# A nanobody against a Chloroflexota nuclease-domain protein

The nanobody covers a mostly helical surface of its target, where leucine, alanine and phenylalanine side chains lie among arginines, together with part of the adjoining strands. The target is a Phage-Barnase-EndoU-ColicinE5/D-RelE like nuclease 2 domain-containing protein from Chloroflexota, possibly represented here by one domain.

Target sequence: MVLNEGDGPRRFVDERGNEVRLSDERLRHILRRHPEMAFQAHRFAETLAEPDAIAPSRSRPAVRLYYRLYPDLRGRNRYVCIVVKQERGYSFILTAYLDRRIKEE

Starting nanobody: EVQLVESGGGLVQPGGSLTLSCAASGSGFETYPAAWYRQAPGKKRELVAGIFQDIVYGYADSVKGRFTISRDNAKNSVYLQMNSLRAEDTAVYYCAVIGFWDPGDTHWGQGTLVTVSS

Numbering is sequential along each chain and follows no antibody scheme. Every structure and outcome here comes from computation, and none from an experiment. Each design makes one edit to the incumbent, the best nanobody so far. Residues belong to the nanobody unless identified as the target's.

1. Editing Tyr57 to Phe, in CDR2, is expected to leave affinity about the same. Tyrosine rests against target Glu36 and Phe39, while phenylalanine, lacking the hydroxyl, meets target Pro35, Ala38 and Phe39 in a shifted pose. Leu47 gains target Phe39, Gln53 and Asp54 form polar contacts with target Arg28, and Ile55 leaves target Pro35. The rearrangement brings no clear benefit, so the starting design remains the incumbent.

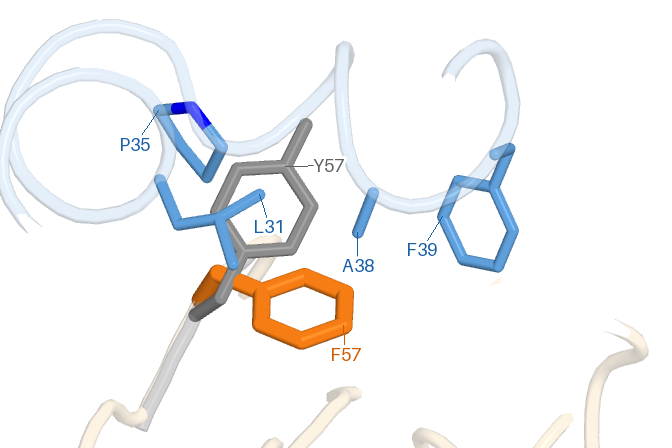
Tyr57 to Phe, with the old binder laid onto the new pose, shows the old side chain in gray, the new in orange and target Leu31, Pro35, Ala38 and Phe39 in blue. Only one of the repeated predictions is pictured each time, with dashes for its possible hydrogen bonds; only those that persist from model to model count as bonds in the text.

2. Ile55 to Val, also in CDR2, makes little difference to predicted affinity. Both branched side chains touch target Pro35, suggesting that isoleucine's extra carbon adds little in this pose.

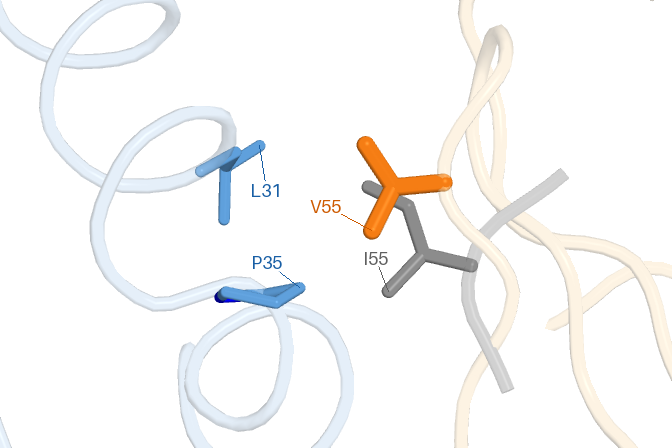
Ile55 to Val is shown with target Leu31 and Pro35.

3. With Pro103 to Ile, in CDR3, expected affinity holds level. Proline lies against target His42, whereas isoleucine finds no lasting partner. The nanobody moves, gaining contacts with target Arg10, Leu27 and Phe39 as Ile55 loses target Pro35 and Phe100 loses target Leu31 and Ala38. These changes may offset one another.

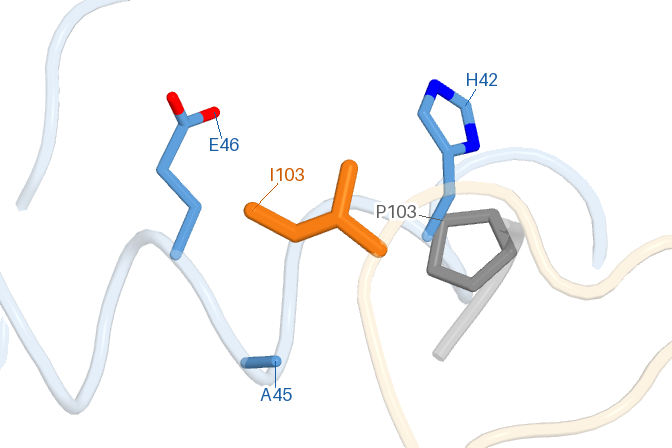
Pro103 to Ile appears with target His42, Ala45 and Glu46, the old binder laid onto the new pose.

4. Tyr57 to Arg is expected to reduce affinity. Tyrosine's packing against target Glu36 and Phe39 gives way to a complex that cannot be modelled reliably. A charged side chain plausibly suits this largely nonpolar patch poorly, despite the nearby glutamate.

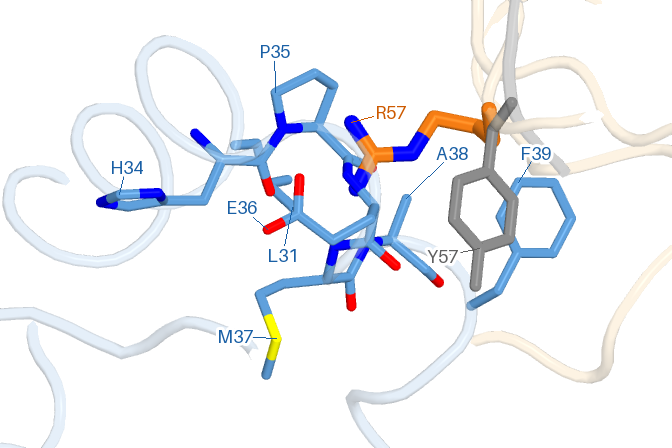
Tyr57 to Arg is overlaid on the earlier pose, among target residues including Pro35, Glu36, Ala38 and Phe39.

5. Changing Tyr57 to Trp has no appreciable effect on predicted affinity. The larger ring trades target Glu36 and Phe39 for Pro35 and Ala38. The site appears to tolerate extra aromatic bulk without rewarding it.

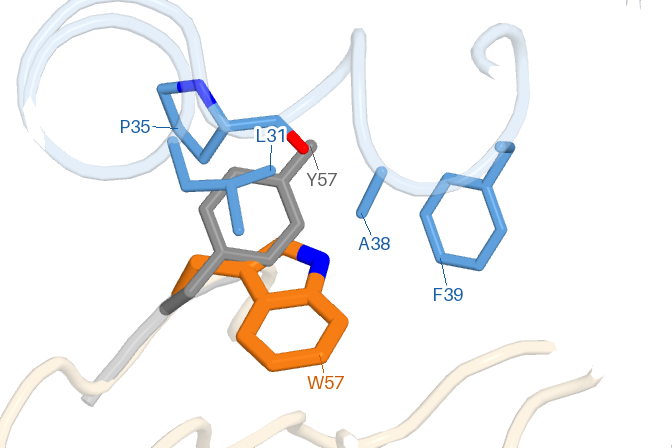
Tyr57 to Trp is drawn with target Leu31, Pro35, Ala38 and Phe39, the old binder laid onto the new pose.

6. Asp102 to Glu, in CDR3, lowers expected affinity. Aspartate only grazes target His42, and the glutamate design has no dependable placement. The edit keeps the charge and adds one methylene group, and so slight a contact does not explain the loss.

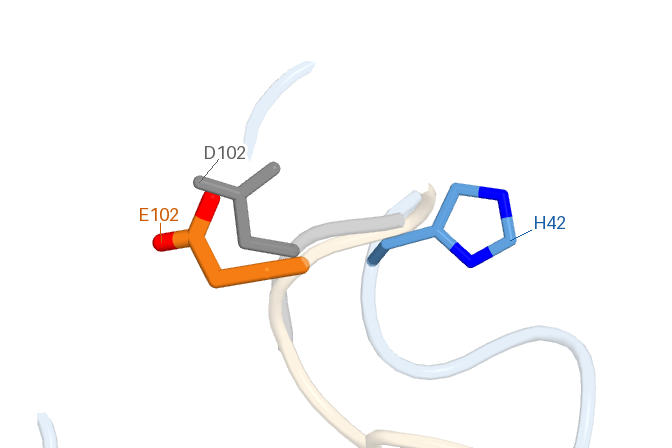
Asp102 to Glu is shown with target His42.

7. Phe100 to Glu, in CDR3, is expected to reduce affinity. The ring sits among target Leu27, Leu31, Ala38 and Ala41, but with glutamate the binding mode becomes uncertain. The likely cause is the cost of stripping water from a carboxylate against side chains that offer it no polar partner.

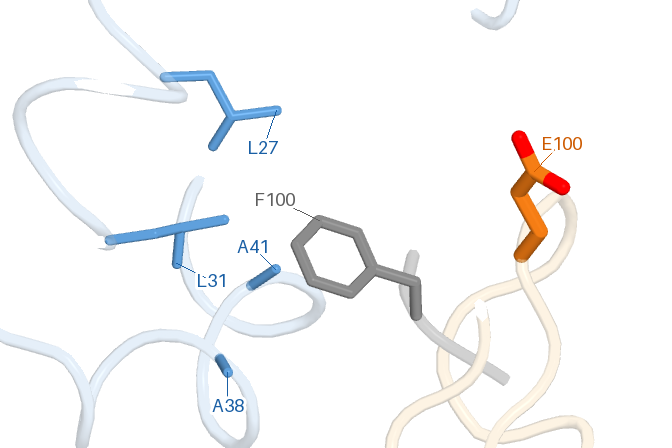
Phe100 to Glu is overlaid on the earlier pose with target Leu27, Leu31, Ala38 and Ala41.

8. For Trp101 to Asp, next along CDR3, predicted affinity falls. Tryptophan spans target Arg10 and Phe12 on a strand and Ala41 on a helix, while the aspartate design cannot be placed with confidence. A short, charged side chain probably cannot replace that broad packing surface.

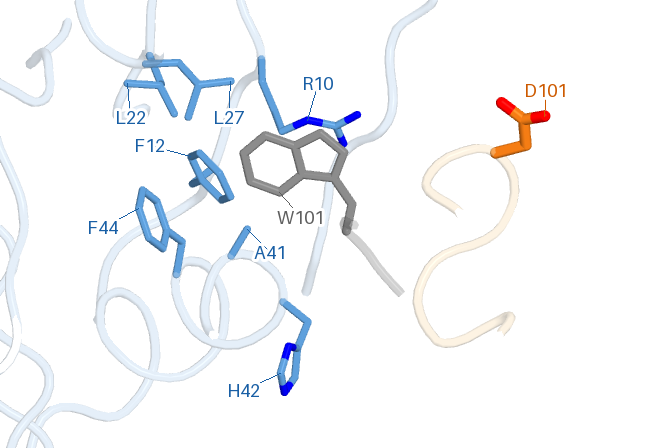
Trp101 to Asp is overlaid on the earlier pose, with target residues including Arg10, Phe12, Ala41 and Phe44.

9. Pro33 to Phe, in CDR1, is predicted to be neutral for affinity. The ring keeps proline's contact with target Phe39 and adds target Ala38. As the pose adjusts, Asp54 forms a salt bridge with target Arg32, but Ile55 and Ile98 lose their respective contacts with target Pro35 and Phe39, perhaps cancelling the gain.

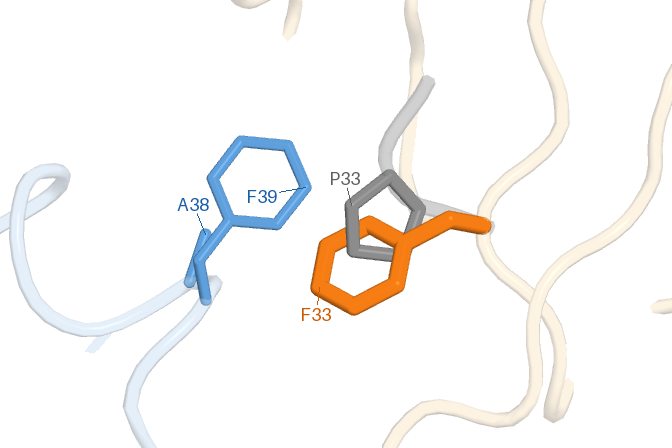
Pro33 to Phe is shown with target Ala38 and Phe39.

10. Editing Trp101 to Glu is expected to reduce affinity. No reliable pose emerges to replace the one in which tryptophan meets target Arg10, Phe12 and Ala41. Both acidic replacements lose ground, which suggests that the problem is the charge or the missing ring, and that a little more reach cannot solve it.

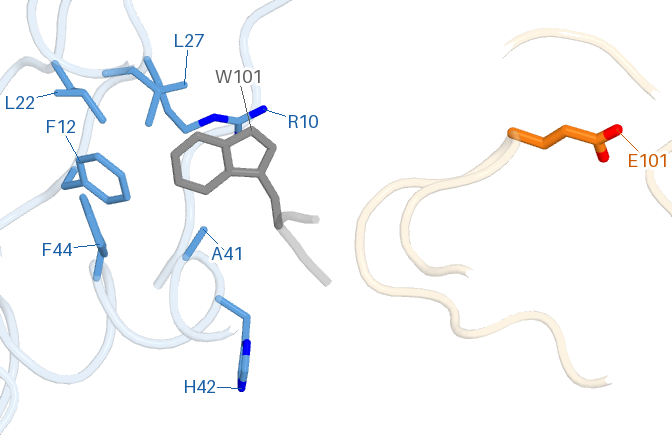
Trp101 to Glu is overlaid on the earlier pose, with target residues including Arg10, Phe12, Ala41 and Phe44.

11. Ala34 to Phe, in CDR1, leaves predicted affinity essentially unchanged. Either residue only brushes target Phe39, so the added nonpolar surface seems to go unused. The starting design is still the incumbent.

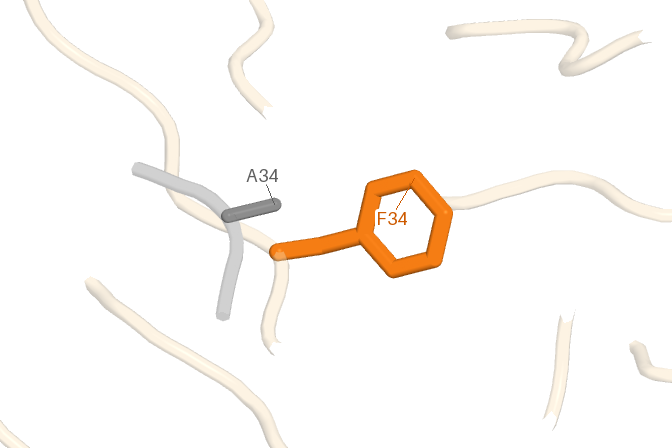
Ala34 to Phe is shown with no target residue near enough to draw.

12. Tyr57 to Leu is expected to enhance affinity, and this design becomes the incumbent. Leucine exchanges tyrosine's contact with target Glu36 for target Pro35 and Ala38, while keeping target Phe39. Framework Leu47 also reaches target Phe39, and target Arg28 gains a hydrogen bond with Gln53 and a salt bridge with Asp54, although Ile55 leaves target Pro35. Phenylalanine makes the same contacts in design 1 without benefit, so contacts alone do not explain the gain. A smaller aliphatic side chain may simply fit more comfortably.

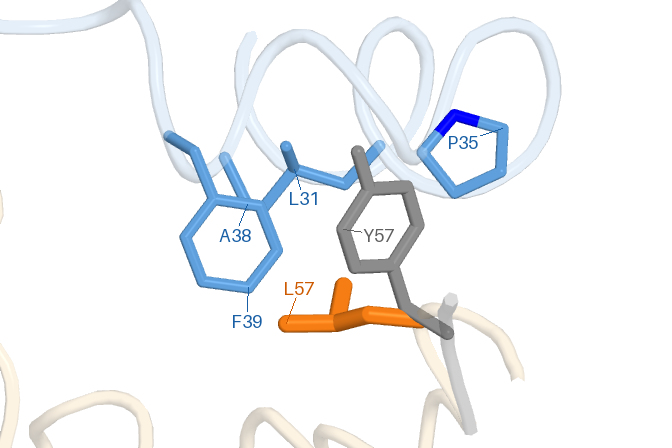
Tyr57 to Leu appears with target Leu31, Pro35, Ala38 and Phe39, the old binder laid onto the new pose.

13. After Leu57 to Val, expected affinity is comparable to the incumbent's. Valine still reaches target Pro35, Ala38 and Phe39, consistent with a preference for compact aliphatic groups. In the altered pose, Pro33 replaces Leu47 against target Phe39, and Phe100 loses a backbone hydrogen bond with target His42. Leu57 is retained.

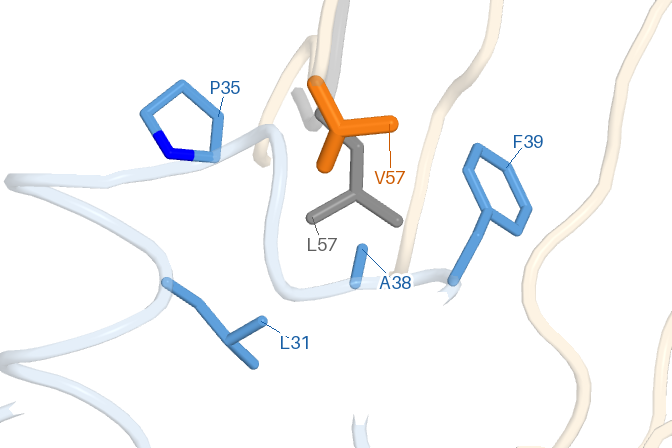
Leu57 to Val is shown with target Leu31, Pro35, Ala38 and Phe39.

14. Phe100 to Ile raises predicted affinity and joins Leu57 in the incumbent. Isoleucine keeps the packing against target Leu27 and Ala41 and the hydrogen bond between its backbone and that of target His42. It gives up target Leu31 and Ala38, while Gln53 gains packing against target Arg28. The smaller side chain may let neighbouring residues settle better while keeping the nonpolar character that glutamate lacks.

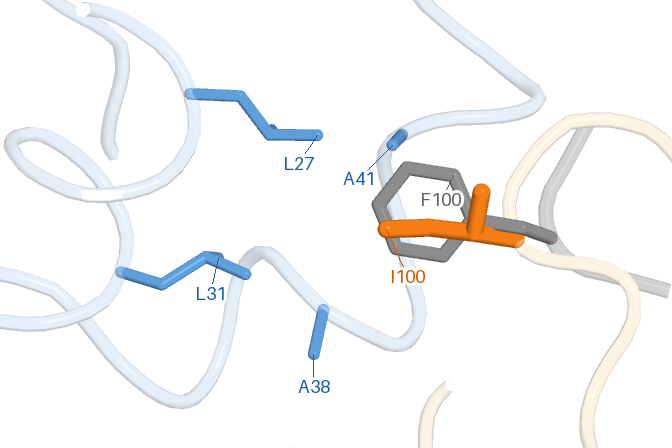
Phe100 to Ile is shown with target Leu27, Leu31, Ala38 and Ala41.

15. Ile55 to Tyr is expected to reduce affinity. In the incumbent, isoleucine lies against target Leu31 and Arg32, and tyrosine keeps only the latter. The nanobody shifts, costing Gln53 its packing with target Arg28 and Ile100 its contact with target Leu27. Since valine is tolerated in an earlier background, the ring's bulk or shape may be responsible.

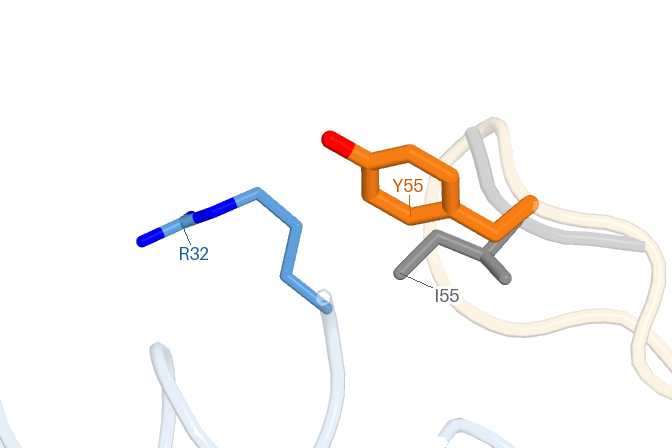
Ile55 to Tyr appears with target Arg32, the old binder laid onto the new pose.

16. With Pro103 to Thr, predicted affinity drops sharply. Proline's contact with target His42 disappears, threonine makes no stable substitute, and Ile100 loses its backbone hydrogen bond to the same histidine. New contacts with target Leu3, Arg10 and Arg28 in the displaced pose do not compensate. Proline may help hold CDR3 in place, though isoleucine's neutral result in the starting background suggests that its ring is not always required.

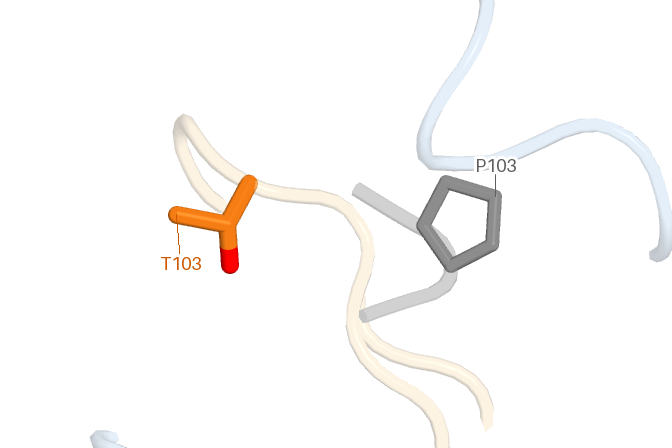
Pro103 to Thr is shown with the old binder laid onto the new pose and no target residue near enough to draw.

17. Asp54 to Ile, in CDR2, is expected to reduce affinity greatly. Aspartate forms salt bridges with target Arg28 and Arg32, while isoleucine has no consistent partner. Gln53 also loses its packing against target Arg28. The lost charge pairing probably outweighs the new contacts of Tyr32 with target Met1 and Ile100 with target Leu3.

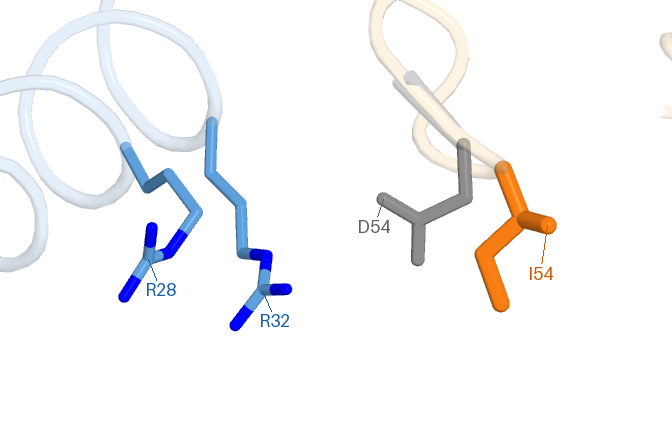
Asp54 to Ile is shown with target Arg28 and Arg32.

18. Pro33 to Ile is expected to enhance affinity greatly, giving a new incumbent. In this background proline has no persistent target contact, whereas isoleucine packs against target Ala38 and Phe39. Ile100 loses target Leu27, apparently a small price for covering this nonpolar patch. Phenylalanine reaches the same pair without benefit in design 9, so side-chain shape, the intervening edits or both may matter.

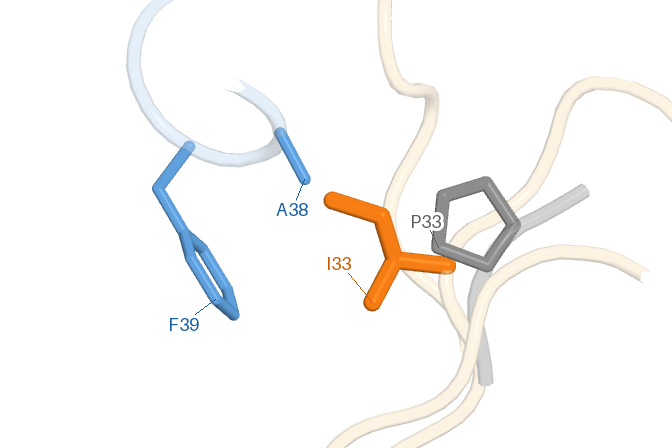
Pro33 to Ile is shown with target Ala38 and Phe39.

The best design overall is design 18, which carries Tyr57 to Leu, Phe100 to Ile and Pro33 to Ile. Its interface is modelled with confidence, and its predicted affinity is far above that of the starting nanobody.

Final nanobody: EVQLVESGGGLVQPGGSLTLSCAASGSGFETYIAAWYRQAPGKKRELVAGIFQDIVLGYADSVKGRFTISRDNAKNSVYLQMNSLRAEDTAVYYCAVIGIWDPGDTHWGQGTLVTVSS

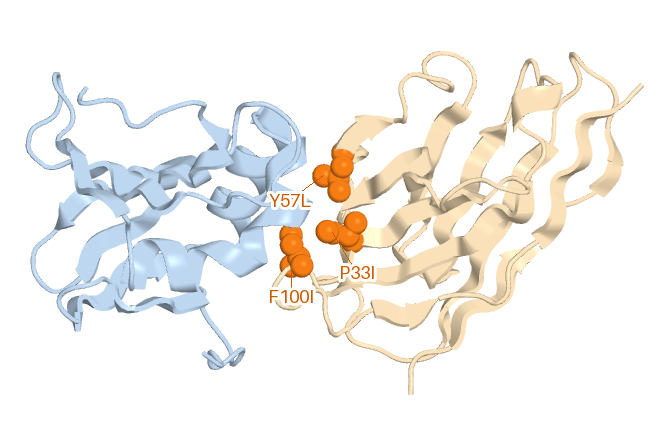
The final complex shows the target in pale blue and the nanobody in pale orange, with the edited side chains Ile33, Leu57 and Ile100 as orange spheres.

Against this target, the predictions favor aliphatic side chains on the nonpolar helical surface: Ile33 on target Ala38 and Phe39, leucine or valine at position 57 on target Pro35 and Ala38, and Ile100 on target Ala38 and Ala41. They favor keeping the large ring of Trp101, which in the final complex meets target Arg10, Phe12, Leu22, Leu27, Ala41 and Phe44. Leu47, Phe52 and Gln53 add packing, though no edit tests them.

Near the target's helical arginines, the preference is for acidic Asp54, finally paired with target Arg32, and a branched nonpolar residue at position 55. At target His42, it is for Pro103 and an intact backbone hydrogen bond with residue 100. The predictions argue against arginine at position 57, acidic residues at 100 or 101, isoleucine at 54, tyrosine at 55, glutamate at 102 and threonine at 103.